# A helical minibinder against a DUF4286 family protein

The target is a DUF4286 family protein from Steroidobacteraceae.

Target sequence: MSEQKYFYIVLSNAAEGCDDEFNDWYTNQHVVDVLKVDGVIAAQRFRLAPEQRRDPPFPYRYLTIYEVMAGAARHVMDTLRRDSGSLVMPVSDTFQRDHIALVFDPITPRRVASDVRGAA

The starting design is a 91-residue minibinder: SHQERVRRVKQRMKAFKKRVFAAAKQAAAEGPKGEAGVRQLEALQAAHDRLIEAMFPFKQKLARGEPVSDEELDRLEQIRRETAAVFGIEP

This is the structural model for those sequences.
């Protein structure tokens, strides 16, 4: 049985007025630093889209999703706990400290719309 | 003007921080060389932390539109020079 991927989700904000600096650090330094951790497979950054199902306020404007080998999830989390904010993985002062960081285990296979439409 | 000074200090600190981050990662990747090397990395970490902690209140004031005094700007510039000396880089 092949090892599944876990998904490490970070919801965050930039310090007010610092989105450009925050995005530059996050995209060009932080994501790269996290990708170097053994067991991290992929990363993608997202911004809150203008199209939302519900009305504001929305507590977070940015999302990062990392794919992590499930068998390495403990190592990755321990490494990030140790290294985040240290010399090896500096954290910008524009990163708001109130953020959400959670790891999720997929409980279904990935489903695509063509699978459903083709089955009907 | 004072507003121009605030903008210049903000930009200077932003550029300097990038250089500090790069130097920090390089030093961490090389690792310590004996006991003196361990103490050097600890000094680099402490200087890095002082810089980051000084930047937080400055950025919060700018975001809130609160005034930043000349004394606060002087302190940021001093921290920049002190950090530069510890890292052995240009201020």
């Amino acid at each position: 049985m092949s090892e599944q991927k876990y998904f490490y989700i970070v919801l965050s904000n930039a310090a007010e007025g610092c989105d450009d600096e925050f995005n530059d650090w996050y995209t060009n330094q932080h994501v790269v630093d996290v990708l170097k951790v053994d067991g991290v497979i992929a990363a993608q950054r997202f911004r809150l889209a203008p199209e939302q199902r519900r009305d504001p306020p929305f507590p977070y404007r940015y999302l990062t999703i990392y794919e992590v080998m499930a068998g390495a999830a403990r190592h990755v989390m321990d490494t990030l706990r140790r290294d985040s904010g240290s010399l090896v993985m500096p954290v910008s002062d524009t990163f708001q400290r109130d953020h959400i960081a959670l790891v999720f285990d997929p409980i279904t296979p990935r489903r695509v719309a063509s699978d459903v439409r083709g089955a009907a | 003007s004072h507003q121009e000074r605030v903008r210049r200090v903000k930009q200077r600190m932003k550029a300097f921080k990038k250089r500090v981050f790069a130097a920090a990662k390089q030093a961490a990747a090389e690792g310590p060389k004996g006991e003196a090397g361990v103490r050097q990395l600890e000094a680099l970490q402490a200087a890095h932390d002082r810089l980051i902690e000084a930047m937080f209140p400055f950025k919060q004031k700018l975001a809130r539109g609160e005034p930043v005094s000349d004394e606060e700007l002087d302190r940021l510039e001093q921290i920049r020079r002190e950090t530069a000396a510890v890292f052995g880089i240009e201020p």

The target's site has a helical side, carrying E21, D24, W25, Q29 and D33, and a loop side, made of E16 to C18 and much of the stretch from G85 to R97. The binder meets it mainly with helices 1 and 2. All structures and binding outcomes here come from computation, not measurement. Each variant is built on the best design so far, the incumbent, and compared with it.

## The contacts around target P90 and L87

F21L ranks far worse than the starting design. Binder F21, on helix 1, lies against target W25, Q29, P90, V91 and S92, and with leucine there the model finds no reliable pose. Leucine is still hydrophobic, but probably cannot cover this surface as a broad, flat ring does.

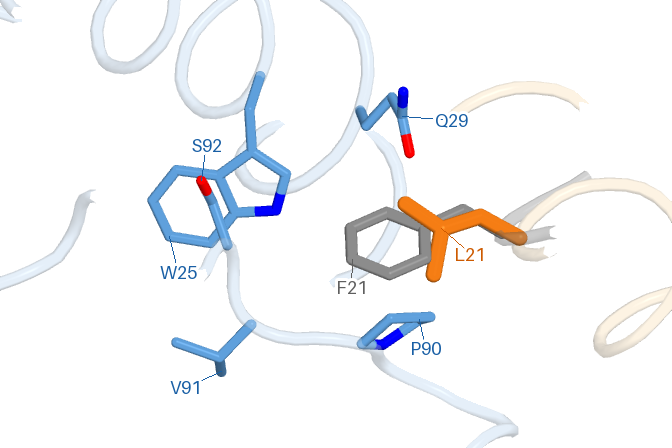
F21L beside target W25, Q29, P90, V91 and S92, with the old side chain in gray, the new one in orange and target residues in blue. Here and below, any dashes link polar atoms that lie close in one sampled model; some don't hold up in repeat predictions, and the text doesn't count them.

With Q45Y, predicted binding is greatly reduced. Binder Q45, on helix 2, rests against target L87 and hydrogen bonds to its backbone, whereas the tyrosine variant has no convincing placement. A rigid ring may be too bulky here, and it cannot put a polar group where the glutamine amide sits.

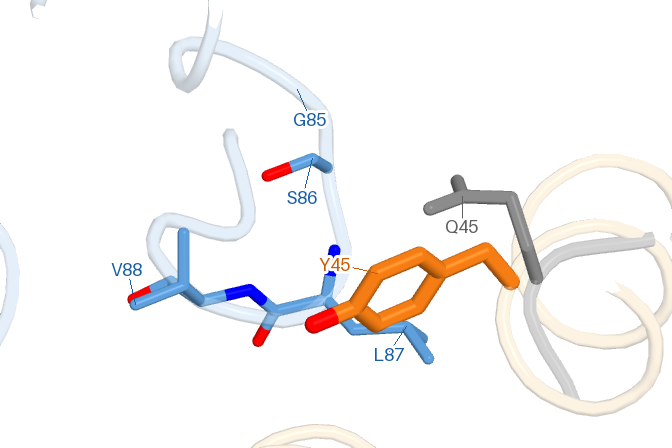
Q45Y laid onto the earlier design's pose, near target G85, S86, L87 and V88.

F21A scores far below the incumbent, again without a dependable pose. A methyl group replaces the ring that spanned target W25 and the P90 to S92 segment, presumably leaving that surface uncovered.

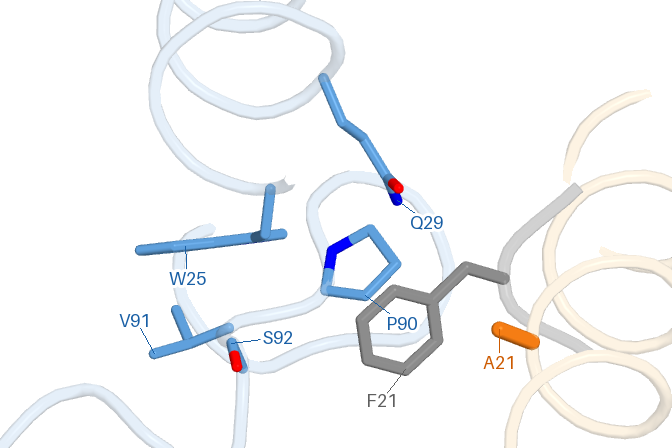
F21A with target W25, Q29, P90, V91 and S92.

A28K makes the modelled interaction much weaker. Binder A28, on helix 1, fits against target L87 and V88, and the lysine variant cannot be docked with confidence. A long, charged side chain likely finds neither room nor a partner between these hydrophobic residues. The starting design remains the incumbent.

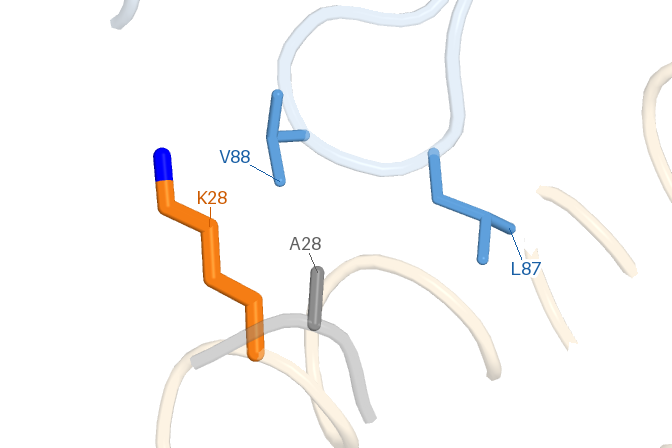
A28K next to target L87 and V88.

## The polar stretch at target D93

F56R ranks far better and becomes the incumbent. The phenylalanine on binder helix 2 only grazes target D93. Arginine lies along target D93 and R97 and hydrogen bonds to the backbone of D93 and F95. Its reach and its hydrogen bond donors seem to suit the loop's carbonyl groups well enough to outweigh the nearby positive charge of R97.

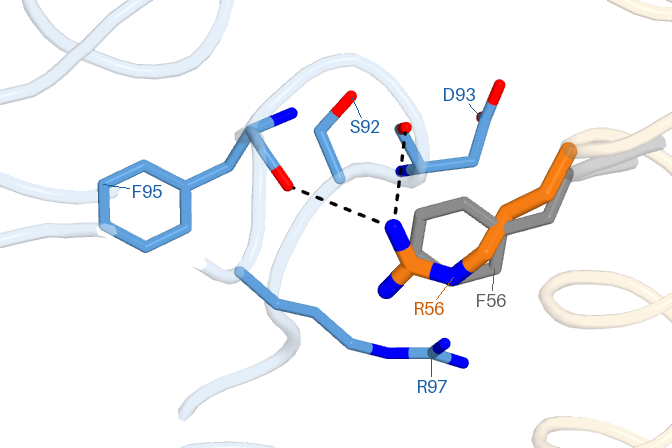
F56R with target S92, D93, F95 and R97.

## Helix 1 and the target's helical side

K14Y with F21M scores far below the new incumbent. On helix 1, binder K14 packs against target E21, which tyrosine hardly reaches. M21 keeps target P90 and touches Q29, but gives up W25, V91 and S92. Binder K17 also loses its hydrogen bond to target S92, and binder K25 its hold on L87 and V88, although binder R64 gains a salt bridge to target E16. Losing the ring is a plausible cause, given the earlier results, but the mutations are not separated.

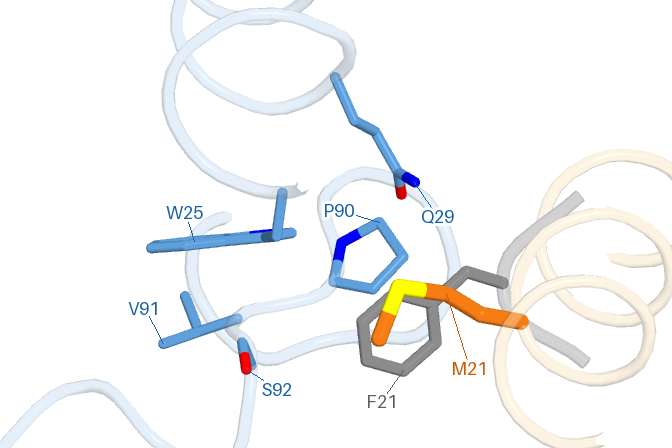
F21M with target W25, Q29, P90, V91 and S92.

F21L, now in the design carrying R56, again greatly reduces predicted binding. The packing on target W25, P90, V91 and S92 gives way to an uncertain pose, so the arginine apparently cannot compensate for the missing ring.

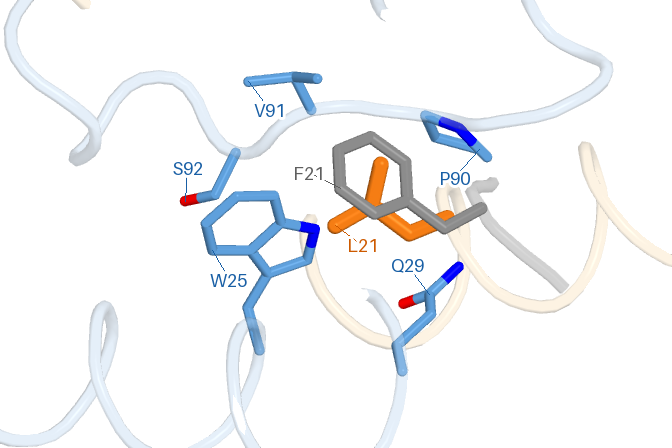
F21L near target W25, Q29, P90, V91 and S92.

K14I with Q60R improves predicted binding, and both are carried forward. Binder I14 packs against target E21 as the lysine did, suggesting that this contact needs no positive charge. Position 60, on helix 2, has no lasting target contact as either residue. Elsewhere, binder K59 now packs on target D93 and binder R64 pairs with target E16, while R56 loses its hydrogen bond to F95. The gain may be indirect, and neither mutation can be credited alone.

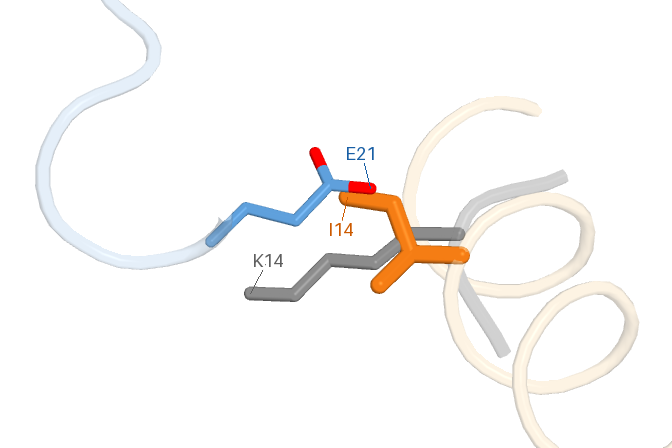
K14I beside target E21.

## Helix 2 and the target's loops

L41M with Q45V ranks worse. Position 41, on binder helix 2, just brushes target L87 before and after. In the incumbent, binder Q45 hydrogen bonds to the backbone of target G85 and L87 and packs on S86 and L87, while valine keeps only the packing on L87. The missing amide is the likelier cause, in line with Q45Y, though valine is not tested alone.

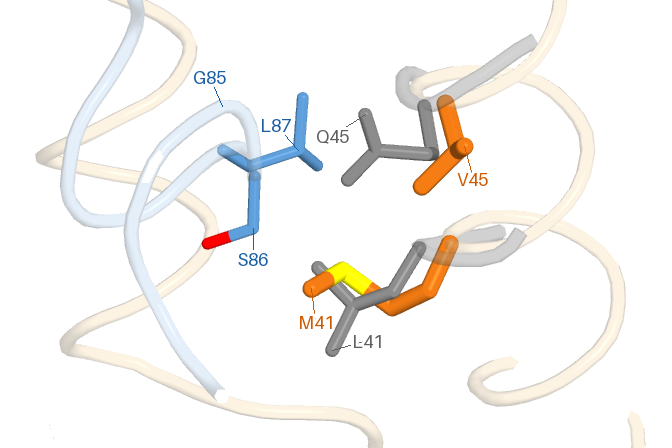
Q45V and L41M with target G85, S86 and L87.

R64K leaves predicted binding essentially unchanged, and the incumbent stays. Binder R64, on helix 2, forms a salt bridge with target E16, while the shorter lysine makes no persistent contact. This peripheral charge pair seems to contribute little, which also makes it a doubtful explanation for the gain from K14I with Q60R.

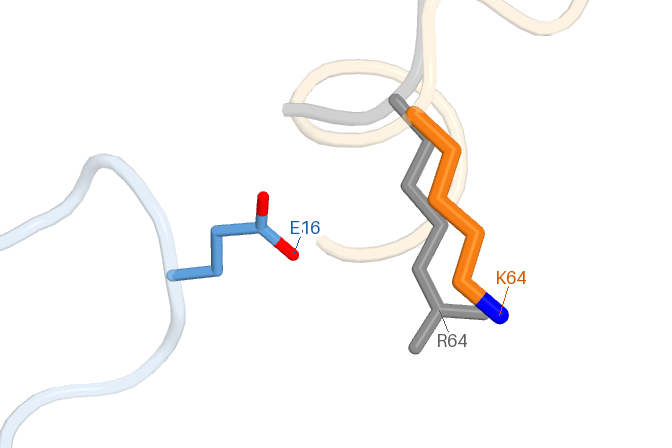
R64K and target E16.

## The binder residues surrounding target L87

With A24H, the modelled interaction gets much weaker. Histidine at this helix 1 position still touches target L87, as alanine did. However, binder F21 loses target W25 and V91, and binder K17 no longer hydrogen bonds to S92. The larger side chain probably wedges the helix out of position, disturbing contacts a turn or two away.

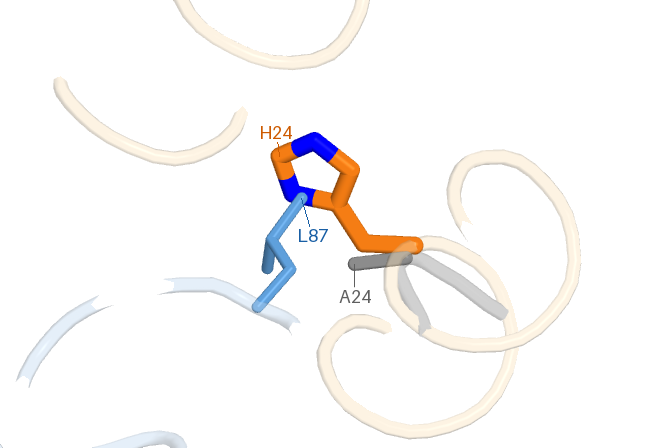
A24H near target L87, with the old binder laid onto the new pose.

H48M scores above the incumbent and replaces it. Histidine on binder helix 2 packs only against target L87. Methionine reaches both L87 and P90, and binder L41 now settles against L87 too. A flexible, nonpolar chain likely fits this hydrophobic surface better than a polar ring.

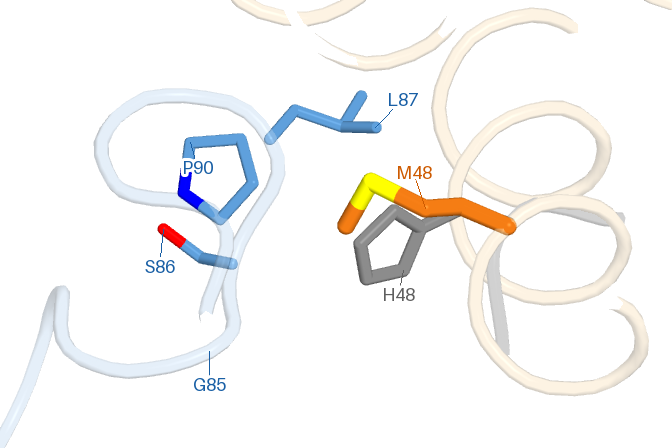
H48M with target G85, S86, L87 and P90.

## Along helix 2 and into helix 3

I52V ranks about level with the incumbent and is not kept. Both side chains pack against target D93 from binder helix 2, so the extra carbon of isoleucine appears dispensable.

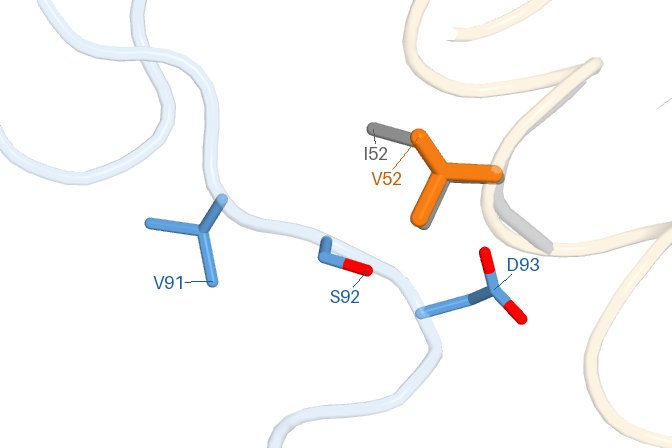
I52V beside target V91, S92 and D93.

Binder F87L sharply reduces predicted binding. This helix 3 phenylalanine only skims the target's L87, and its replacement makes no stable target contact. So small a direct change does not explain the result. Binder F21, however, loses target W25 and P90, and binder K17 its hydrogen bond to S92. The ring may therefore support the binder's own fold and keep helix 1 aligned.

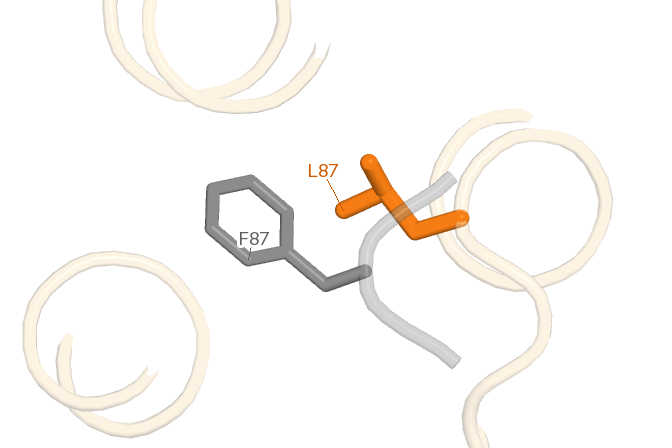
Binder F87L, with the old binder laid onto the new pose and no target residue close enough to be drawn.

For E53R, predicted binding stays about the same, and the mutation is not adopted. Binder E53, on helix 2, forms a salt bridge with target R97, whereas arginine has no regular partner. Binder R56 also loses its hydrogen bond to the backbone of target D93. The contacts do not explain why these losses cost so little, but they caution against treating either interaction as essential.

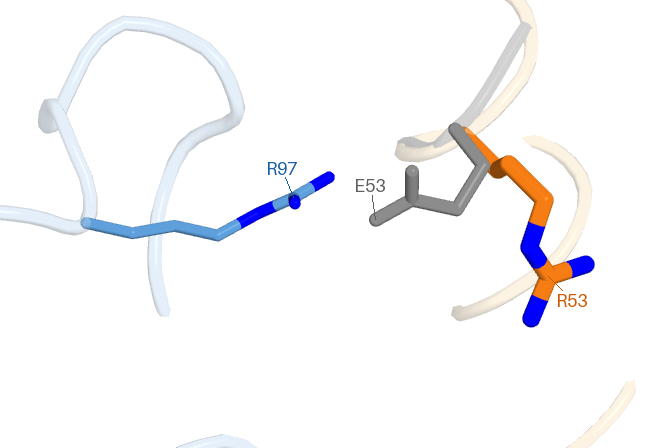
E53R and target R97.

## Helix 2 beside target L87

L44F with M48K ranks far worse. Binder position 44 packs on target L87 as either leucine or phenylalanine. K48 keeps L87 and adds a hydrogen bond to the backbone of target G85, but loses the methionine's contact with P90. Burying a charge may be costly, or the ring may crowd L87, and this variant cannot distinguish the two.

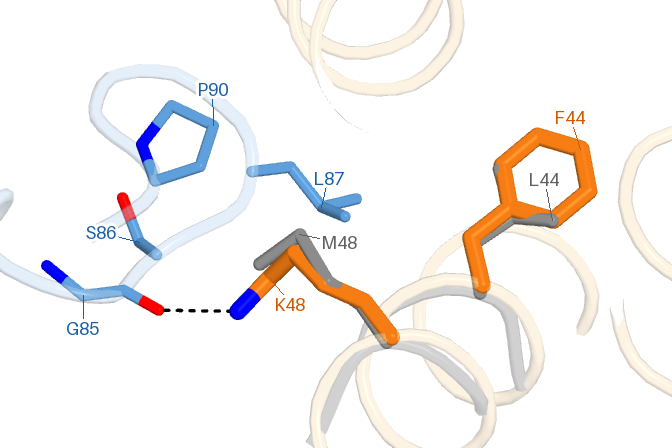
M48K and L44F with target G85, S86, L87 and P90.

L44M scores about the same as the incumbent, which is retained. Methionine packs against target L87 just as binder L44 does, suggesting that a flexible hydrophobic side chain of similar size serves equally well.

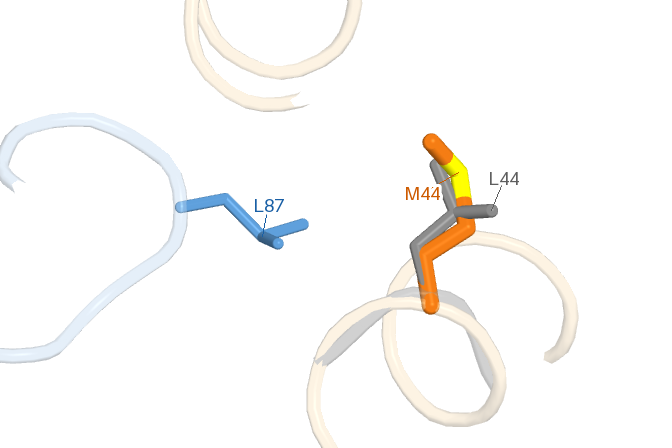
L44M next to target L87.

## The complex as a whole

The best design overall carries K14I, H48M, F56R and Q60R. It ranks far better than the start, and its interface is predicted with confidence.

Final sequence: SHQERVRRVKQRMIAFKKRVFAAAKQAAAEGPKGEAGVRQLEALQAAMDRLIEAMRPFKRKLARGEPVSDEELDRLEQIRRETAAVFGIEP

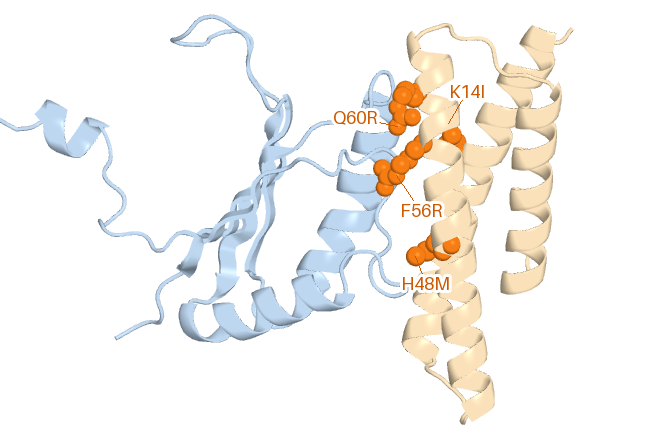
The whole final complex, with the target in pale blue, the binder in pale orange and the side chains that differ from the start as orange spheres.

## What this target wants from a binder

The predictions favor a close hydrophobic fit around target L87, P90 and W25. Binder position 21 does best with phenylalanine, and every variant with leucine, alanine or methionine there ranks far worse. Positions 24 and 28 favor alanine, probably because space beside L87 is tight. Methionine is preferred over histidine at 48, and either leucine or methionine suits 44. Behind these contacts, binder F87 is worth keeping although it scarcely meets the target.

Along the target's loop backbone, the predictions favor side chains that can hydrogen bond: glutamine at 45, facing G85 and L87, and arginine at 56, facing D93 and R97. Binder K17, K18, K25 and K59 form salt bridges with the acidic residues of the site, but none is mutated, so their individual worth is unknown. I14 and R60 are favored as a pair. Position 52 accepts isoleucine or valine, and the salt bridges from 53 and 64 appear optional.

The changes to avoid, by these predictions, are giving up the ring at binder position 21 or 87, losing the amide at 45, and crowding target L87 with bulky or charged side chains.